Scientist: The target is a bacterial BppU N-terminal domain-containing protein: MAFTIDKDGNITLIQGDSGELVINGLPTDKNYSVYFAIQDENRNPIGSEIELDTNNSSSVIFTITGSLTNLLTVKKDDETATYYYGIKLCNKDDFMEDTLLIGNTQIGSLNTITVYPKKVEGI

The starting binder is a nanobody, numbered sequentially along its chain: QLQLVESGGGLVQAGGSLRLSCTASGSAAIMGWFRQGPGKEREFVAVIIVSSGSTYYVDSVKGRFTISRDNAKNTLYLQMNSLKSEDTAVYYCAALRVTNLVINLYWGKGTRVTVSS

All structures and outcomes here are model predictions, and none has been tested by experiment.

The first mutant carries I30V, N104I and L105N. Binder I30 rests against target I102, and N104 hydrogen-bonds to target N24. Binder L105 pairs its backbone with target N24 and touches target G25, L26 and L101. How does it fare?

Colleague: It is far inferior by the score to the starting design, which remains the running best. The mutant cannot be placed confidently on the target. Putting a polar amide where leucine meets nonpolar neighbours may be costly, though the substitutions cannot be separated.

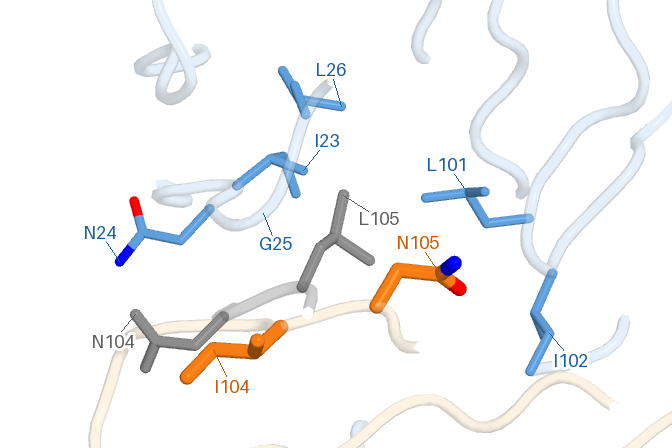
Binder L105N and N104I near target N24, G25 and L26, with old side chains gray, new ones orange and target residues blue. Only one of the repeated predictions is pictured each time, with dashes for its possible hydrogen bonds; the text counts only contacts that most of the models share.

Scientist: Next come I30S and I103S. Binder I30 contacts target I102, while I103 nestles among target I5, L21, I23 and I102, with backbone hydrogen bonds to target V22 and N24.

Colleague: By the score this is far inferior, and no reliable complex emerges. The likely problem is that serine at 103 is too small and polar for that hydrophobic patch.

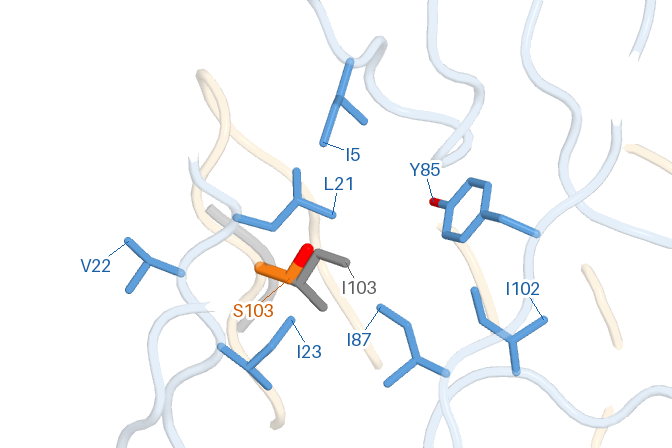
Binder I103S among target I5, L21, I23 and I102.

Scientist: What about S51T with L105P? Binder S51 grazes target D8, and L105 makes that backbone bond to target N24.

Colleague: The mutant is far inferior by the score, with no dependable placement. Proline lacks a backbone NH and constrains the chain, so it plausibly disrupts pairing with the target strand.

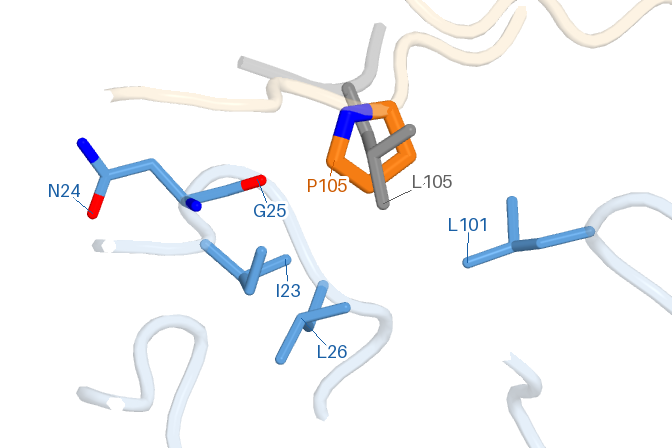
Binder L105P beside target N24, G25 and L26.

Scientist: Take A29I, V102N and I103E. Binder A29 lightly touches target K7 and D8, V102 lies against target V22, and I103 occupies the hydrophobic patch.

Colleague: This combination is also far inferior by the score, and its binding geometry is uncertain. Burying glutamate's charge among nonpolar side chains is a probable cause.

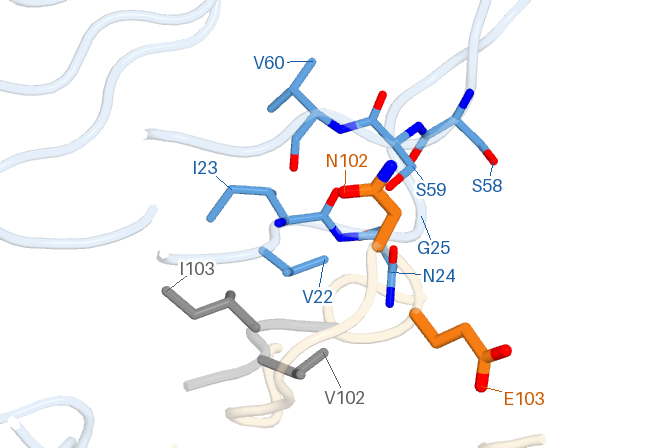
Binder I103E and V102N, overlaid on the earlier design's pose, near target V22, I23 and N24.

Scientist: And V47Q, N100L and N104Y? Binder V47 has no consistent contact, N100 brushes target I5, and N104 hydrogen-bonds to target N24.

Colleague: That mutant is inferior by the score. Q47 just reaches target L100, binder L100 finds no regular partner, and Y104 leans on target N24 without the hydrogen bond. Losing that polar pairing may contribute.

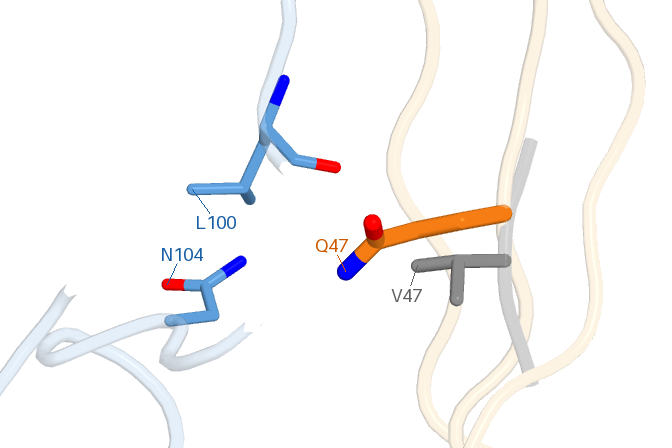
Binder V47Q near target L100 and N104.

Scientist: Now S51R, L101F and V102M. Binder S51 skims target D8, and V102 touches target V22. Binder L101 covers target F3, T4 and I5 and pairs its backbone with target V22.

Colleague: It is about level by the score, so the running best stays. R51 forms a salt bridge with target D8, and M102 still meets target V22. However, F101 makes only glancing contacts and loses the backbone bond, and binder E41 loses its hydrogen bond to target N91 while escaping the like charge of target D94. Gains and losses may cancel.

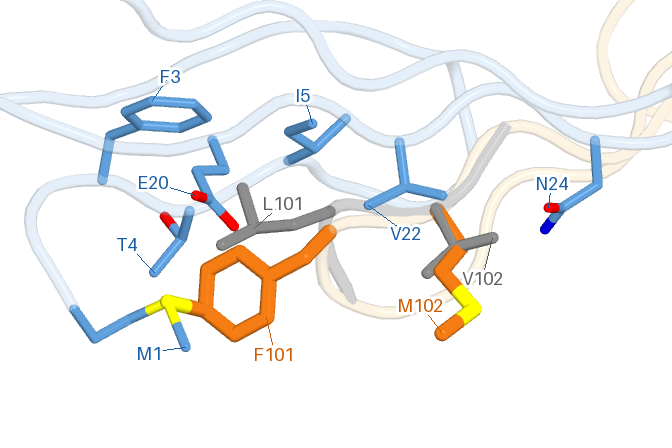
Binder L101F and V102M near target F3, T4, I5 and V22.

Scientist: How about L96V, N100H and I103N? Binder L96 contacts target I102, N100 grazes target I5, and I103 sits among target I5, L21, I23 and I102.

Colleague: By the score it is far inferior, with no trustworthy complex. Every mutant with a polar residue at 103 so far behaves this way, suggesting that the site needs a hydrophobic side chain.

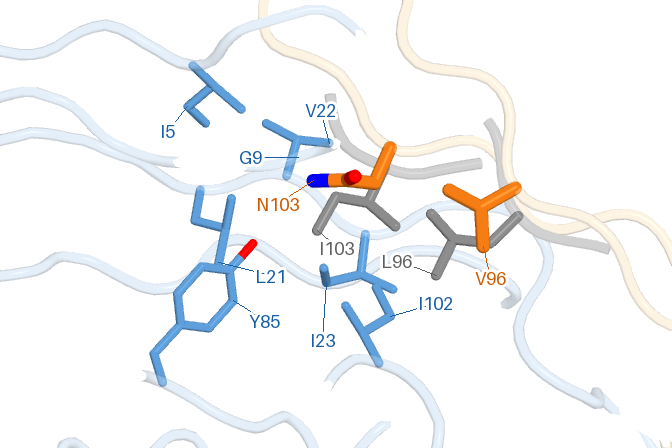
Binder I103N and L96V near target I5, L21, I23 and I102.

Scientist: Consider Y56P, V102Y and I103V. Binder Y56 rests on target N104, V102 on target V22, and I103 on the hydrophobic patch.

Colleague: The result is inferior by the score. P56 touches target N104 and I107, and Y102 stays on target V22. V103 keeps its backbone bonds and meets target L21 and I23, but loses its packing against target I5 and I102. Valine may underfill the site, though the other substitutions could matter too.

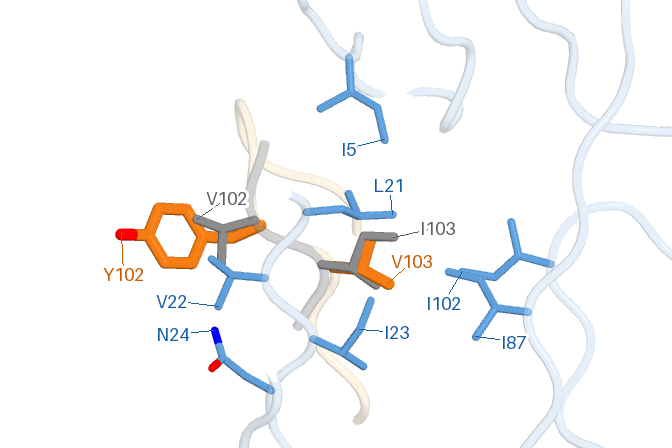
Binder I103V and V102Y near target L21, V22 and I23.

Scientist: What do V98I and L105I do? Binder V98 touches target I5 and K7, while L105 bonds to target N24 and contacts target G25, L26 and L101.

Colleague: This mutant is superior by the score and becomes the running best, carrying both forward. I98 keeps the same partners, and I105 keeps all but target L26. Binder E41 also no longer sits close to target D94. Isoleucine might fill more space at 98 and favor an extended backbone at 105, but the contacts do not settle it.

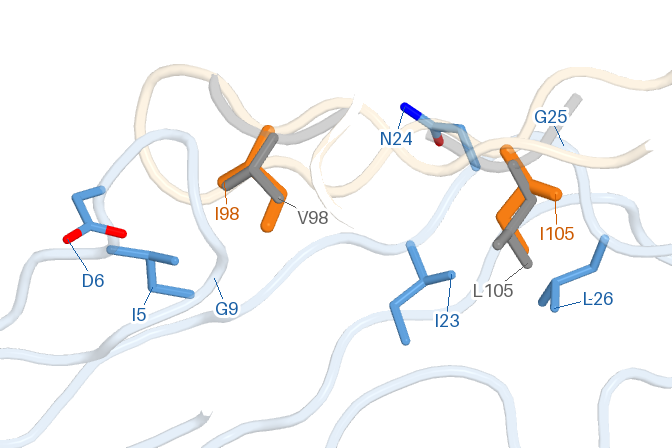
Binder L105I and V98I near target I5, N24 and G25.

Scientist: On that background come S51L, I98M and V102I. Binder S51 brushes target D8, I98 lies against target I5 and K7, and V102 against target V22.

Colleague: Against the running best, it is inferior by the score. L51 still only skims target D8, M98 trades target K7 for G9, and binder I102 lightly touches target I5, V22 and N24. Looser packing along this loop may be responsible.

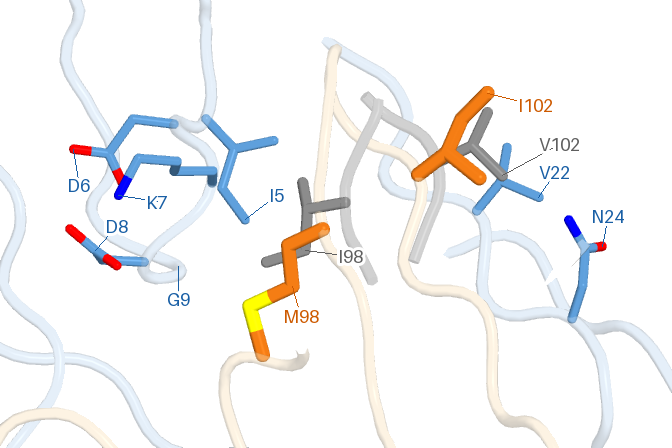
Binder I98M and V102I near target I5, K7, G9 and V22.

Scientist: Next are A28P, I49N and N100G. Binder A28 and N100 have no persistent contacts here, and I49 just reaches target N111.

Colleague: By the score the mutant is superior, so all three join the running best. P28 has no regular partner, N49 grazes target N111, and G100 brushes target I5. Such faint contacts do not explain the gain, though proline and glycine may alter the loops' preferred shapes.

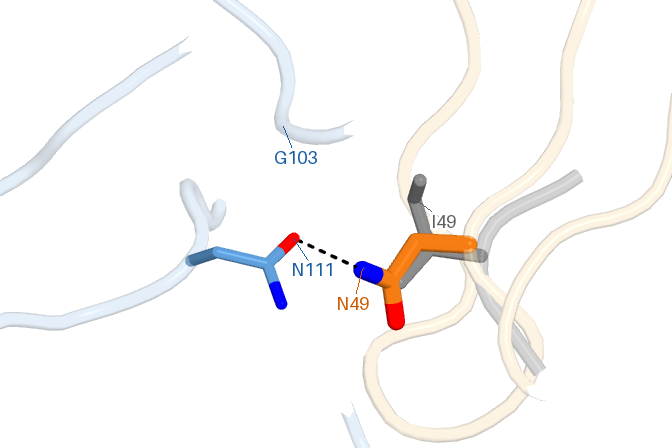
Binder I49N near target G103 and N111.

Scientist: What about A29N, I30S and L96F? Binder A29 now rests on target D8, while I30 and L96 both contact target I102.

Colleague: Together they are superior by the score, and all three are kept. N29 lies against target K7 and hydrogen-bonds to its backbone, S30 has no lasting contact, and F96 skims target L101 and I102. Binder F34 gains contact with target L101, E41 with target E97, and the R42 backbone bonds to target T99. Binder Y56 and I105 lose packing on target L100 and L101, respectively. The benefit may come from a broader resettling of the interface.

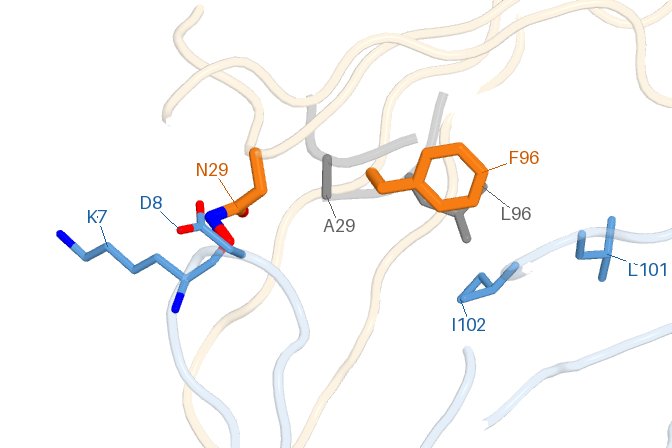
Binder A29N and L96F near target K7, D8, L101 and I102.

Scientist: Then Y56K and L101Y. Binder Y56 now hydrogen-bonds to the backbone of target S109 and touches target L110. Binder L101 covers target F3, T4 and I5.

Colleague: That pair is far inferior by the score. K56 bonds to the backbone of target G108 instead and leaves target L110. Y101 keeps its backbone bond but loses target F3 and T4. Binder E41 also loses its salt bridge to target K30 and its bond to target N91, so the disturbance seems to spread.

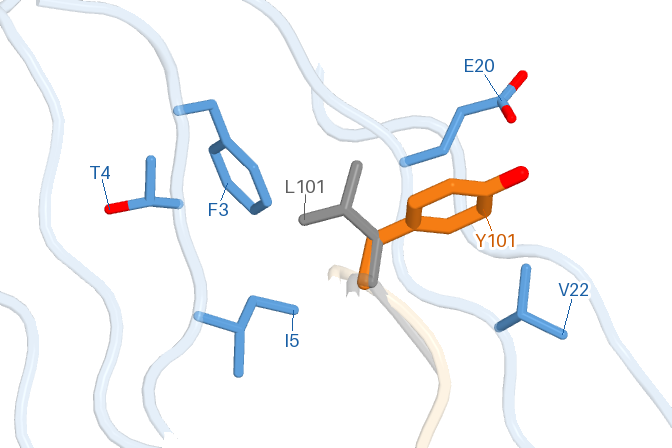
Binder L101Y near target F3, T4, I5 and V22.

Scientist: How do N104H and I105Q fare? Binder N104 hydrogen-bonds to target N24, and I105 pairs with that residue's backbone and touches target G25.

Colleague: They are far inferior by the score, leaving no convincing placement. As with asparagine earlier, a polar side chain at 105 may suit its surroundings poorly, although both mutants also change 104.

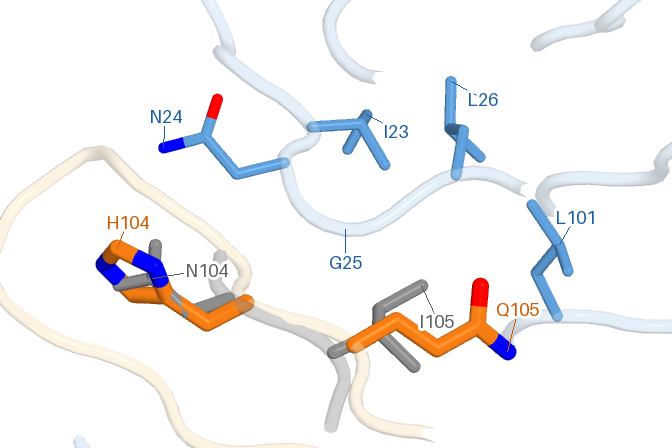
Binder I105Q and N104H near target N24, G25 and L26.

Scientist: Now N49I, S51K and F96L. Binder N49 and S51 graze target D8, and F96 lightly touches target L101 and I102.

Colleague: By the score, this is far inferior. I49 meets target L110, K51 forms a salt bridge with target D8, and L96 rests on target I102. Elsewhere, binder N29, E41 and W107 lose packing on target K7, E97 and L101, respectively. These mixed changes do not readily explain so large a drop.

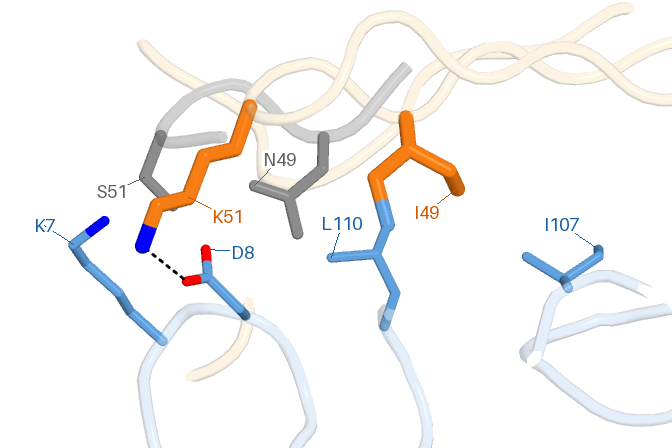
Binder S51K and N49I near target D8 and L110.

Scientist: And N29F, F96M and I105L? Binder N29 bonds to the backbone of target K7, F96 brushes target L101 and I102, and I105 contacts target N24 and G25.

Colleague: The mutant is far inferior by the score. F29 lies on target D8 and I102, M96 on target L101 and I102, and L105 adds target L101. The hydrogen bonds to target K7 and T99 disappear, and binder E43 approaches the like-charged target E97. These polar costs may outweigh the added packing.

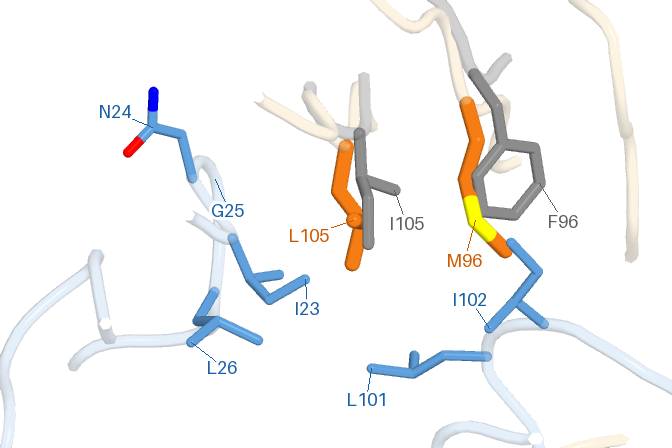
Binder I105L and F96M near target N24, G25, L101 and I102.

Scientist: Take G100E, V102L and I105L. Binder G100 skims target I5, V102 rests on target V22, and I105 meets target N24 and G25.

Colleague: This one is far inferior by the score and cannot be positioned reliably. Leucine at 105 permits a defined complex in other designs, so suspicion falls more on losing glycine's flexibility, adding a charge or reshaping 102.

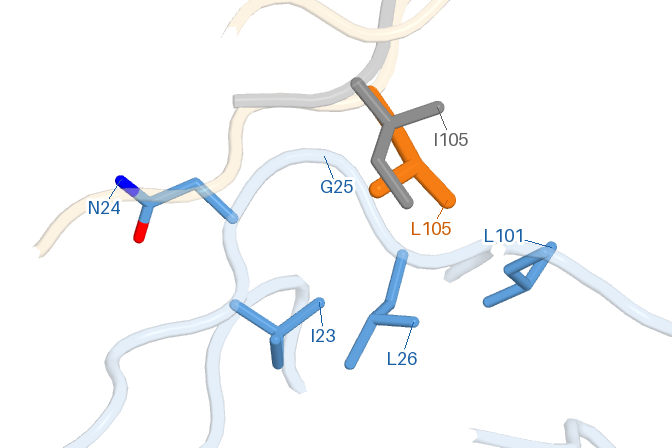
Binder I105L near target N24, G25 and L26.

Scientist: What of Y56F, I98M and I105M? Binder Y56 bonds to target S109 and touches target L110, I98 contacts target I5 and K7, and I105 meets target N24 and G25.

Colleague: Compared with the running best, it is far inferior by the score. Lacking the hydroxyl, F56 loses the hydrogen bond and only grazes target L100 and N104. M98 exchanges target I5 for G9, while M105 keeps its partners. The changes at 56 and 98 look the likelier causes.

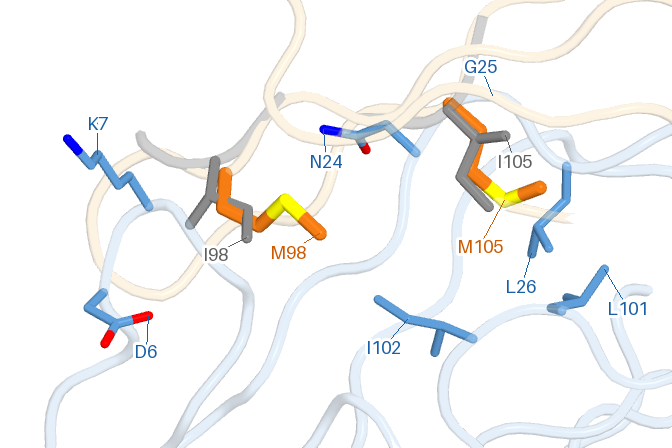
Binder I98M and I105M near target K7, N24 and G25.

Scientist: Consider N29Y, L101R and N104Y. Binder N29 and N104 hydrogen-bond to target K7 and N24, respectively, and binder L101 covers target F3, T4 and I5.

Colleague: By the score it is far inferior. Y29 touches target K7 and D8, and Y104 touches target N24, but neither keeps its hydrogen bond. R101 retains its backbone pairing and contacts target F3, I5 and E20. Losing both asparagine bonds plausibly contributes.

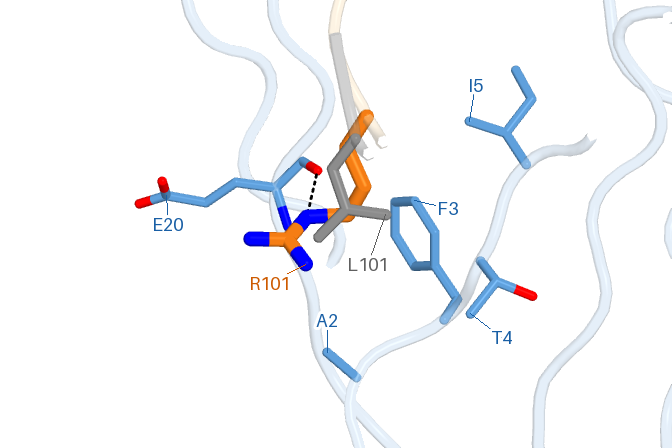
Binder L101R near target F3, I5 and E20.

Scientist: Which design is best overall?

Colleague: The one carrying A28P, A29N, I30S, I49N, L96F, V98I, N100G and L105I. It is far superior by the score to the start, and its interface is predicted with confidence: QLQLVESGGGLVQAGGSLRLSCTASGSPNSMGWFRQGPGKEREFVAVINVSSGSTYYVDSVKGRFTISRDNAKNTLYLQMNSLKSEDTAVYYCAAFRITGLVINIYWGKGTRVTVSS

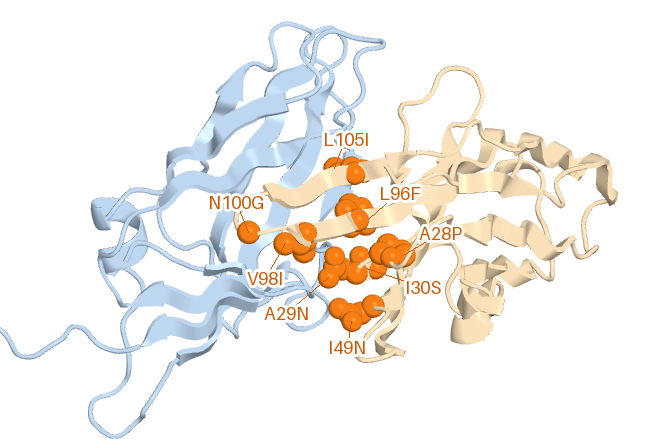
The whole final complex, with the target pale blue, the binder pale orange and side chains that differ from the start as orange spheres.

Scientist: So what does this target want from a binder?

Colleague: The predictions favor an extended stretch at binder positions 101 to 105, pairing its backbone with target V22 and N24. Its preferred side chains are mostly aliphatic: leucine at 101 over target F3, T4 and I5, valine at 102, isoleucine at 103 against target L21, I23 and I102, and isoleucine at 105 beside target G25. Binder I98 extends that packing to target I5 and K7.

Around this core, they favor hydrogen bonds from binder N29, Y56, N104 and W107 to target K7, S109, N24 and G25, respectively, with binder E41 engaging target K30 and N91.

They disfavor polar residues at 103 or 105, proline at 105, methionine at 98, and replacing binder Y56 or N104. Mutants that add a salt bridge to target D8 show no net gain. Because every mutant combines substitutions, each preference at a single position remains an inference.